The target is an Acinetobacter glycoside hydrolase family 108 protein, or possibly one domain of it: VARANGFKGNMRDLPLDVAKAIYRKNYWTAPRFDQVNAVSSAVAEELLDTGVNCGTGFAKPLLQRALNLLNNNGKAGWPDLSVDGIYGPATLNALKTYLVKRGKEGEKVLVRVLNIMQGQRYIEICERNPSQEQFFYGWI

The starting binder is a nanobody, numbered sequentially along its chain: DVQLQASGGGSVQAGGSLRLSCVASQNLSRFITLGWYRQVPGSQRERVALILDDLILYAGSVEGRFTISRDNAKNSIYLQMNNLKPEDSAVYYCRASRSGIYWGQGTQVTVSS

The two are predicted to dock like this:
Amino acid sequence: VARANGFKGNMRDLPLDVAKAIYRKNYWTAPRFDQVNAVSSAVAEELLDTGVNCGTGFAKPLLQRALNLLNNNGKAGWPDLSVDGIYGPATLNALKTYLVKRGKEGEKVLVRVLNIMQGQRYIEICERNPSQEQFFYGWI
Amino acid sequence: DVQLQASGGGSVQAGGSLRLSCVASQNLSRFITLGWYRQVPGSQRERVALILDDLILYAGSVEGRFTISRDNAKNSIYLQMNNLKPEDSAVYYCRASRSGIYWGQGTQVTVSS
């Protein structure tokens, strides 16, 4: 069924509501940012923003990288995660453990780390393709 | 080239209501996310509300009091703000995103106690 599988071809050939379902599927449910949202809406929204602007394949590994950086070489209560963009129980439990340990301030720190990684991506895009610099000020 | 025009800000007593509007220069269906953000001087912008298809997300501080909506025929996004509190005072910005990020100019909301 078109709704269950989403749209993989030309967007203009689908009804508007099917196209809308594809965006939610591709940018929210398929990358499992909805599962992150159940733990921290701030983190999920930062990942969504990066996914929409930089691609979900780029955004998904960032959470795992950030949690690895914040685990004090594995001593903070979770081991290094595989940086594979697959949000299974290990990734979600690491996020939960981090937030239990660090609270609201930790949530802000994590969002900042993710935002810095997103900003670095914008820098790389513009250095590779200077025509994109017209958007850079607004991205940062 | 995308332009967003925000309006509807103003001064209101605590407990009051305001409705913000944002008119886009392009059809809203061209964007993946639509939203409202706010900023108090000296702080970073924070998300107030976001639309992704049929999904609507609110900041916890405004949930139950604010409602984001869209009118595709008018290329417009709205923020209905009820039961306003002094801590809601900020410059409010509409935002649309689709590979790039497009901001409206801000509209000031001031809530006096």

The site is largely helical. The target's Tyr23, Tyr27, Trp28, Leu48 and Val52 offer aromatic and aliphatic surface, accompanied by basic Lys20 and Arg24, acidic Glu45 and Asp49, and Asn53 and Trp139. All structures and binding effects here, however plausible, are computed rather than measured.

Each step introduces mutations into the template, the best binder so far, and is judged against it.

## Step 1: Changes in every CDR

F31I + D53W + L57R + S99H is predicted to be severely damaging. No reliable pose emerges, so the cause is uncertain. In the template, Asp53 hydrogen-bonds to the target's backbone and Leu57 rests on target Trp28, roles that a bulky indole and a charged arginine may fill poorly.

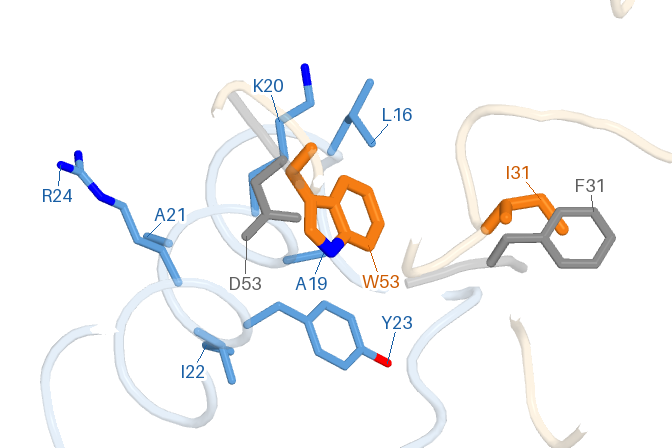
D53W and F31I near target Lys20, Tyr23 and Arg24, with old side chains gray, new ones orange and target residues blue. Each close-up shows one of several predicted models, with close polar atoms joined by dashes; the text counts only contacts that most of the models share.

## Step 2: Hydrophobic residues in CDR1 and CDR2

S29L + L52F + L55I + L57F is predicted to improve binding and becomes the template. Leu29 packs against target Leu16, where serine only grazed Tyr23. Phe52 adds target Tyr27 to leucine's partners, and Phe57 extends beyond target Trp28 to Ser41, Glu45 and Leu48. Ile55 keeps Trp28 but leaves Arg24.

The pose shifts, and the binder's Asp53 forms salt bridges with target Lys20 and Arg24. The larger rings plausibly cover more hydrophobic surface, though no mutation can be credited alone.

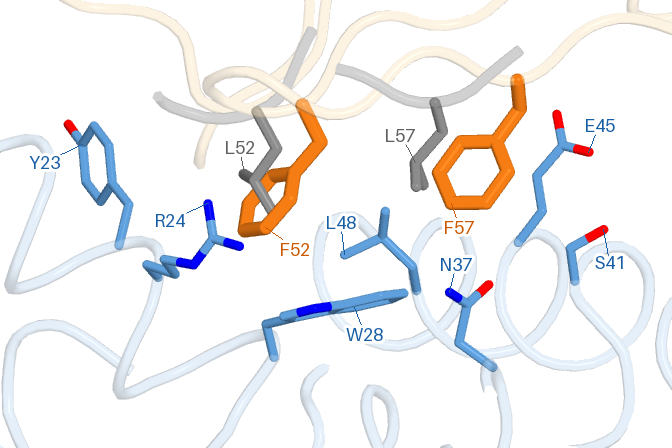
L52F and L57F beside target Tyr23, Trp28, Glu45 and Leu48.

## Step 3: Charges and position 57

R30E + D54L + F57G + R98K falls far behind in the prediction. Glu30 turns a like-charge encounter with target Arg12 into a salt bridge, and Lys98 remains peripheral. However, Leu54 cannot pair with target Arg24 as aspartate did, and Gly57 gives up the ring's packing. These losses probably outweigh the new bridge.

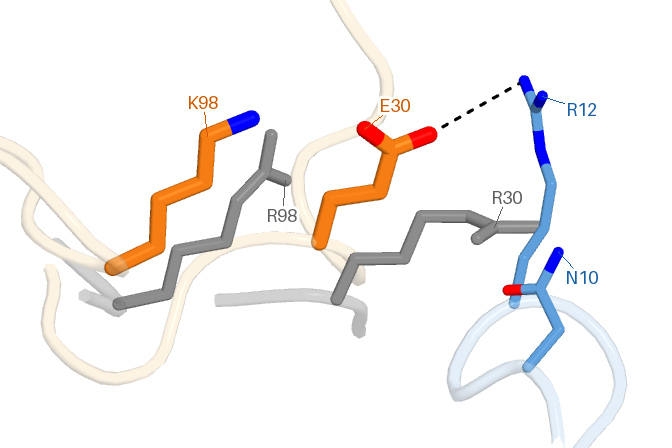
R30E and R98K with target Asn10 and Arg12.

## Step 4: Relocating an arginine

D54V + R95S + S97R is much less likely to bind, by the model. Arg97 takes over Arg95's salt bridge with target Asp49 and still hydrogen-bonds to Asn53. Nothing replaces Asp54's bridge to target Arg24, and Asp53 loses its own to Lys20, so weaker charge pairing may be responsible.

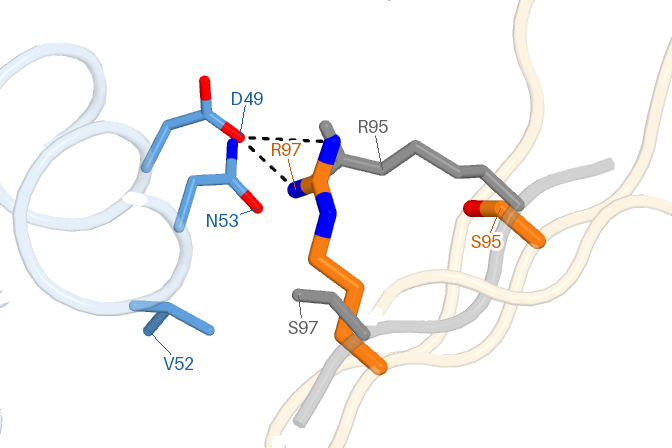
S97R and R95S near target Asp49, Val52 and Asn53.

## Step 5: Serine at 52

L29F + F52S + R98M is predicted to diminish binding sharply. Phe29 still meets target Leu16, and Met98 stays marginal. The likeliest cause is Ser52, which is small and polar and abandons nearly all of phenylalanine's packing among the target's aromatic residues.

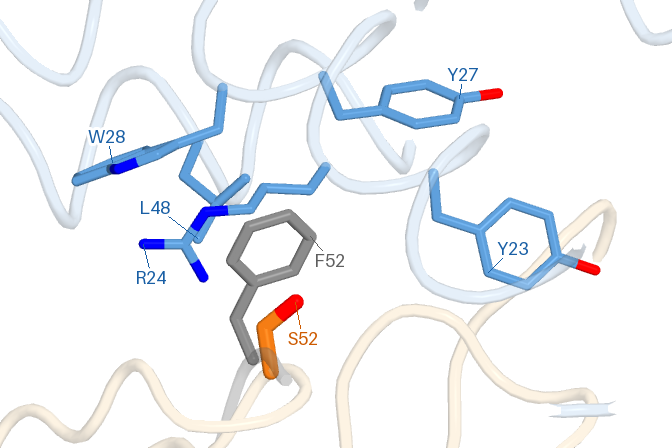
F52S amid target Tyr23, Tyr27, Trp28 and Leu48.

## Step 6: Closely related side chains

I32V + F52Y + I55L is predicted to impair binding greatly. Without a dependable pose, contacts cannot explain why. All these positions pack against target aromatics in the template, where a shorter chain, an added hydroxyl or altered branching could spoil the fit.

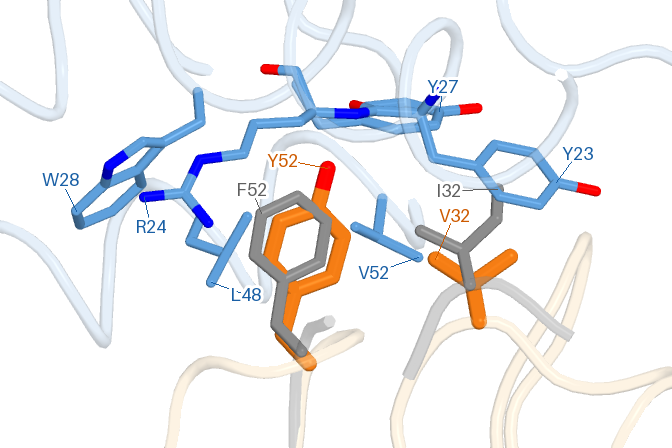
F52Y and I32V near target Tyr23, Tyr27, Trp28 and Val52.

## Step 7: Positions 31, 55 and 98

With F31Q + I55G + R98Y, the prediction falls far behind and yields no credible pose. Phe31 and Arg98 make only glancing contact in the template. Removing Ile55's side chain from target Trp28 is therefore a reasonable suspect, although the cause is unresolved.

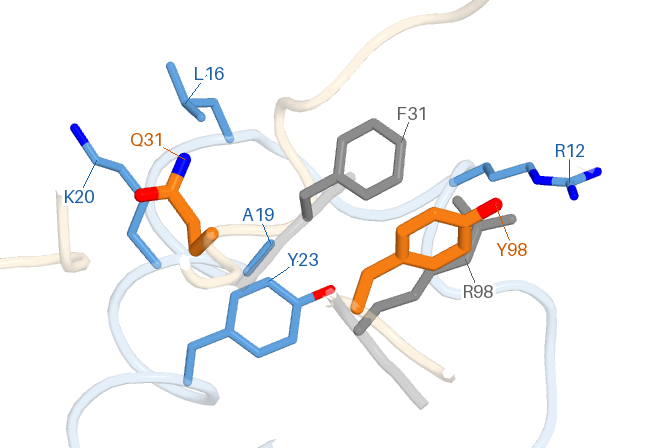
R98Y and F31Q, overlaid on the template's pose, near target Arg12, Leu16 and Tyr23.

## Step 8: Redistributing phenylalanines

L29F + D54F + F57L is predicted to be highly damaging. The model cannot place this binder with confidence. The mutations remove both the charge facing target Arg24 and the ring spanning Trp28 to Leu48, and either might matter.

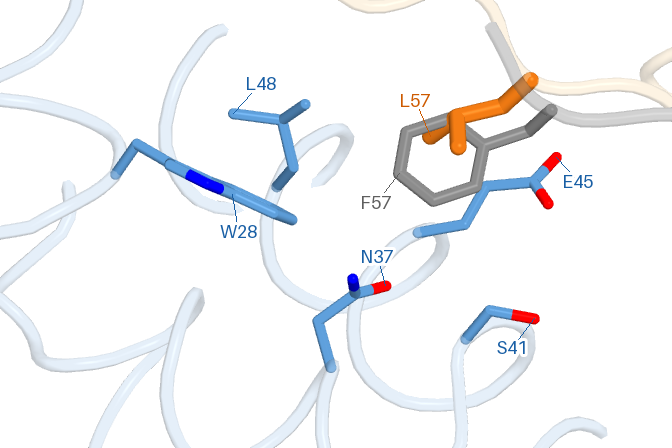
F57L beside target Trp28, Ser41, Glu45 and Leu48.

## Step 9: Substitutions along CDR2

F52L + D53N + F57H makes binding far less likely, by the model. No trustworthy pose is available to explain this. Leucine and histidine offer less hydrophobic surface than the phenylalanines, while neutral Asn53 on the binder cannot form salt bridges with target Lys20 and Arg24.

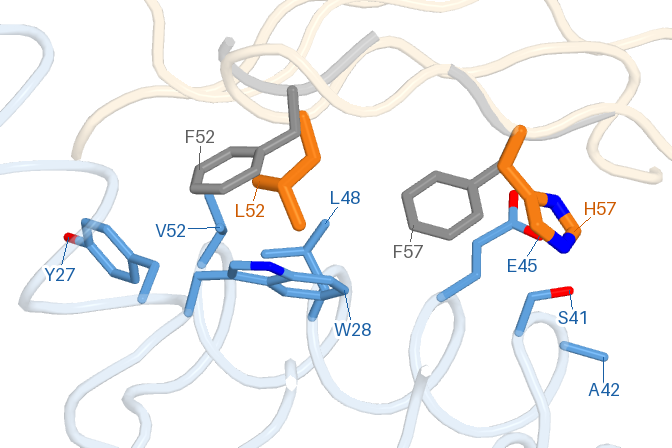
F57H and F52L, overlaid on the template's pose, near target Tyr27, Trp28, Glu45 and Leu48.

## Step 10: Proline in CDR3

L34F + S99N + I101P is predicted to boost binding and is carried forward as the template. Ser99 only brushed the target, whereas Asn99 and neighboring Gly100 form backbone-to-backbone hydrogen bonds with target Val52 and Asn53, respectively. Pro101 retains packing on target Asn53 and Trp139 but loses Tyr122.

Proline's rigidity may help set the loop for this pairing, though its effect is not isolated. Leu29's backbone also gains a hydrogen bond to target Tyr23. Phe34, like the leucine before it, makes no consistent contact.

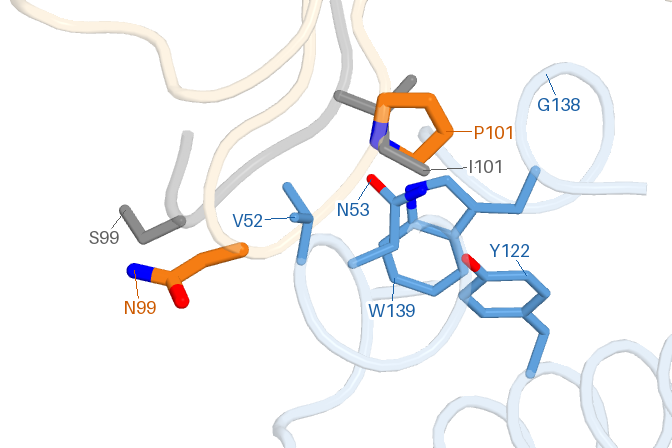
I101P and S99N near target Val52, Asn53 and Trp139.

## Step 11: Tyrosine at 53

L50M + D53Y + P101V is predicted to be tolerated, with no clear gain, so the template stays. Tyr53 exchanges salt bridges for packing on target Leu16, Lys20 and Tyr23, while the binder's Asp54 picks up Lys20. Met50 packs on target Glu45 and Leu48, and Val101 keeps only Trp139. Gains and losses appear to cancel.

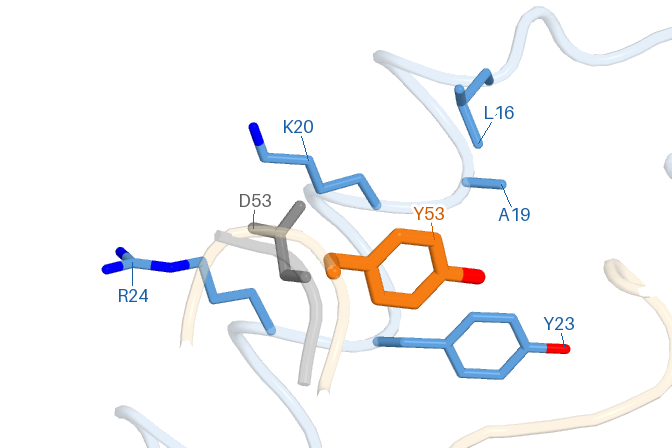
D53Y beside target Leu16, Lys20, Tyr23 and Arg24.

## Step 12: Larger side chains in CDR3

S97V + N99L + P101Y is predicted to impair binding severely. Tyr101 adds hydrogen bonds to target Asp49 and Gln118, but Val97 cannot keep serine's bond to target Asn53. The backbone bonds from binder positions 99 and 100 also vanish, suggesting that the loop's pairing matters more than the new contacts.

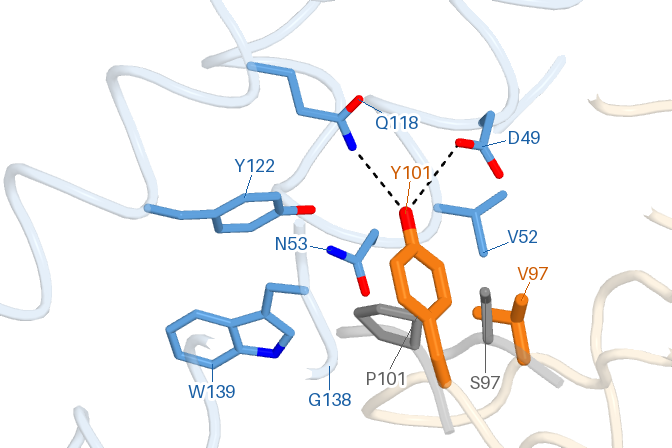
P101Y and S97V near target Asp49, Asn53, Gln118 and Trp139.

## Step 13: Positions 32, 55 and 100

I32M + I55R + G100L comes out far behind in the prediction. Met32 keeps isoleucine's partners, while Arg55 retains target Trp28 but loses Arg24, perhaps through charge repulsion. Leu100 reaches target Phe135 and Trp139 yet forfeits the backbone bond to Asn53, which may depend on glycine's conformational freedom.

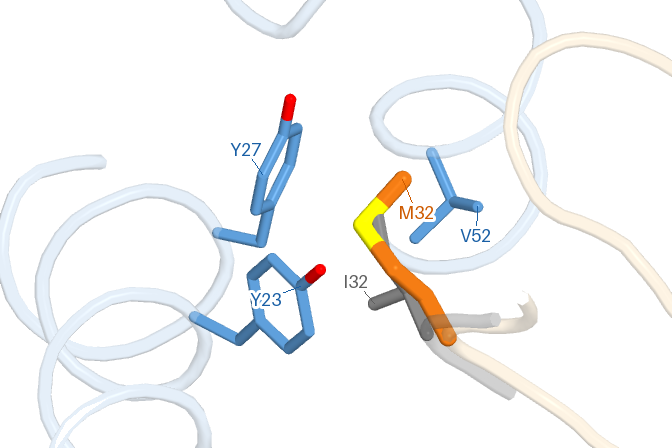
I32M against target Tyr23, Tyr27 and Val52.

## Step 14: Methionines and a tryptophan

F52M + R98M + N99W leaves predicted binding essentially unchanged, and the template is retained. The binder's Met52 still packs on target Tyr23, Trp28 and Leu48, though not on Arg24 or Tyr27. Met98 loses a hydrogen bond to target Tyr23. Trp99 preserves the backbone pairing and hydrogen-bonds to target Tyr27, possibly compensating.

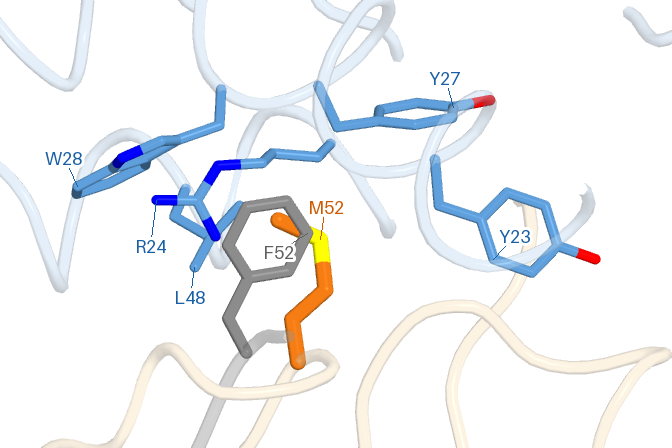
F52M amid target Tyr23, Tyr27, Trp28 and Leu48.

## Step 15: CDR1 and an aspartate at 97

The model rates L29I + R30L + S97D as neutral, so it is not adopted. Ile29 adds target Ala19 to its Leu16 contact, and Leu30 packs on target Arg12. Asp97 keeps the hydrogen bond to target Asn53 but sits near the like-charged Asp49, which may offset the added packing.

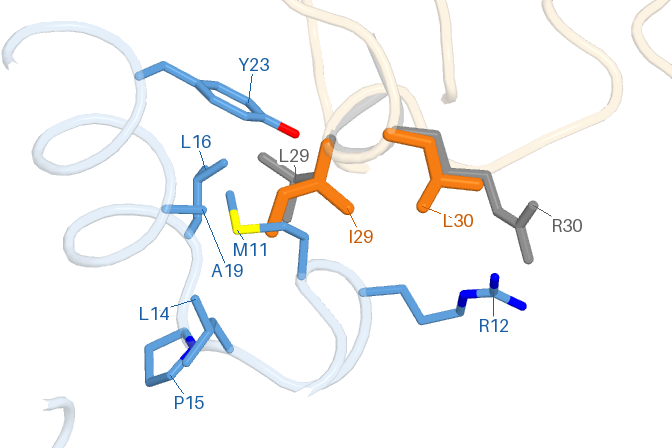
L29I and R30L near target Arg12, Leu16 and Ala19.

## What the target asks of a binder

The best design comes from step 10, carries S29L + L34F + L52F + L55I + L57F + S99N + I101P, and is predicted to bind far better than the starting nanobody: DVQLQASGGGSVQAGGSLRLSCVASQNLLRFITFGWYRQVPGSQRERVALIFDDIIFYAGSVEGRFTISRDNAKNSIYLQMNNLKPEDSAVYYCRASRNGPYWGQGTQVTVSS

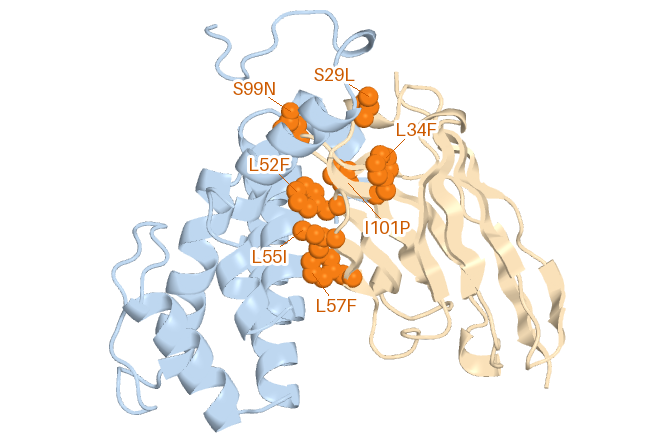
The final complex, with the target pale blue, the binder pale orange and side chains that differ from the start as orange spheres.

Because mutations came in groups, preferences at single positions remain inferences. The predictions favor hydrophobic coverage of the target's Tyr23, Tyr27, Trp28, Leu48 and Val52 by the binder's Ile32, Phe52, Ile55 and Phe57. Methionine can serve at 52 alongside other changes, and leucine or isoleucine at 29 suits target Leu16.

Around this core, they favor complementary charges: binder Asp54 facing target Arg24, Arg47 facing Glu45, and Arg95 facing Asp49. Binder position 53 takes aspartate, or tyrosine when Asp54 covers target Lys20. In CDR3, the preference is for a small hydrogen-bonding residue at 97, glycine at 100 and a compact residue at 101, with the backbone paired to target Val52 and Asn53.

The predictions argue against small or polar replacements in the hydrophobic core, against removing Asp54's charge, and against bulk that disrupts CDR3's backbone bonds.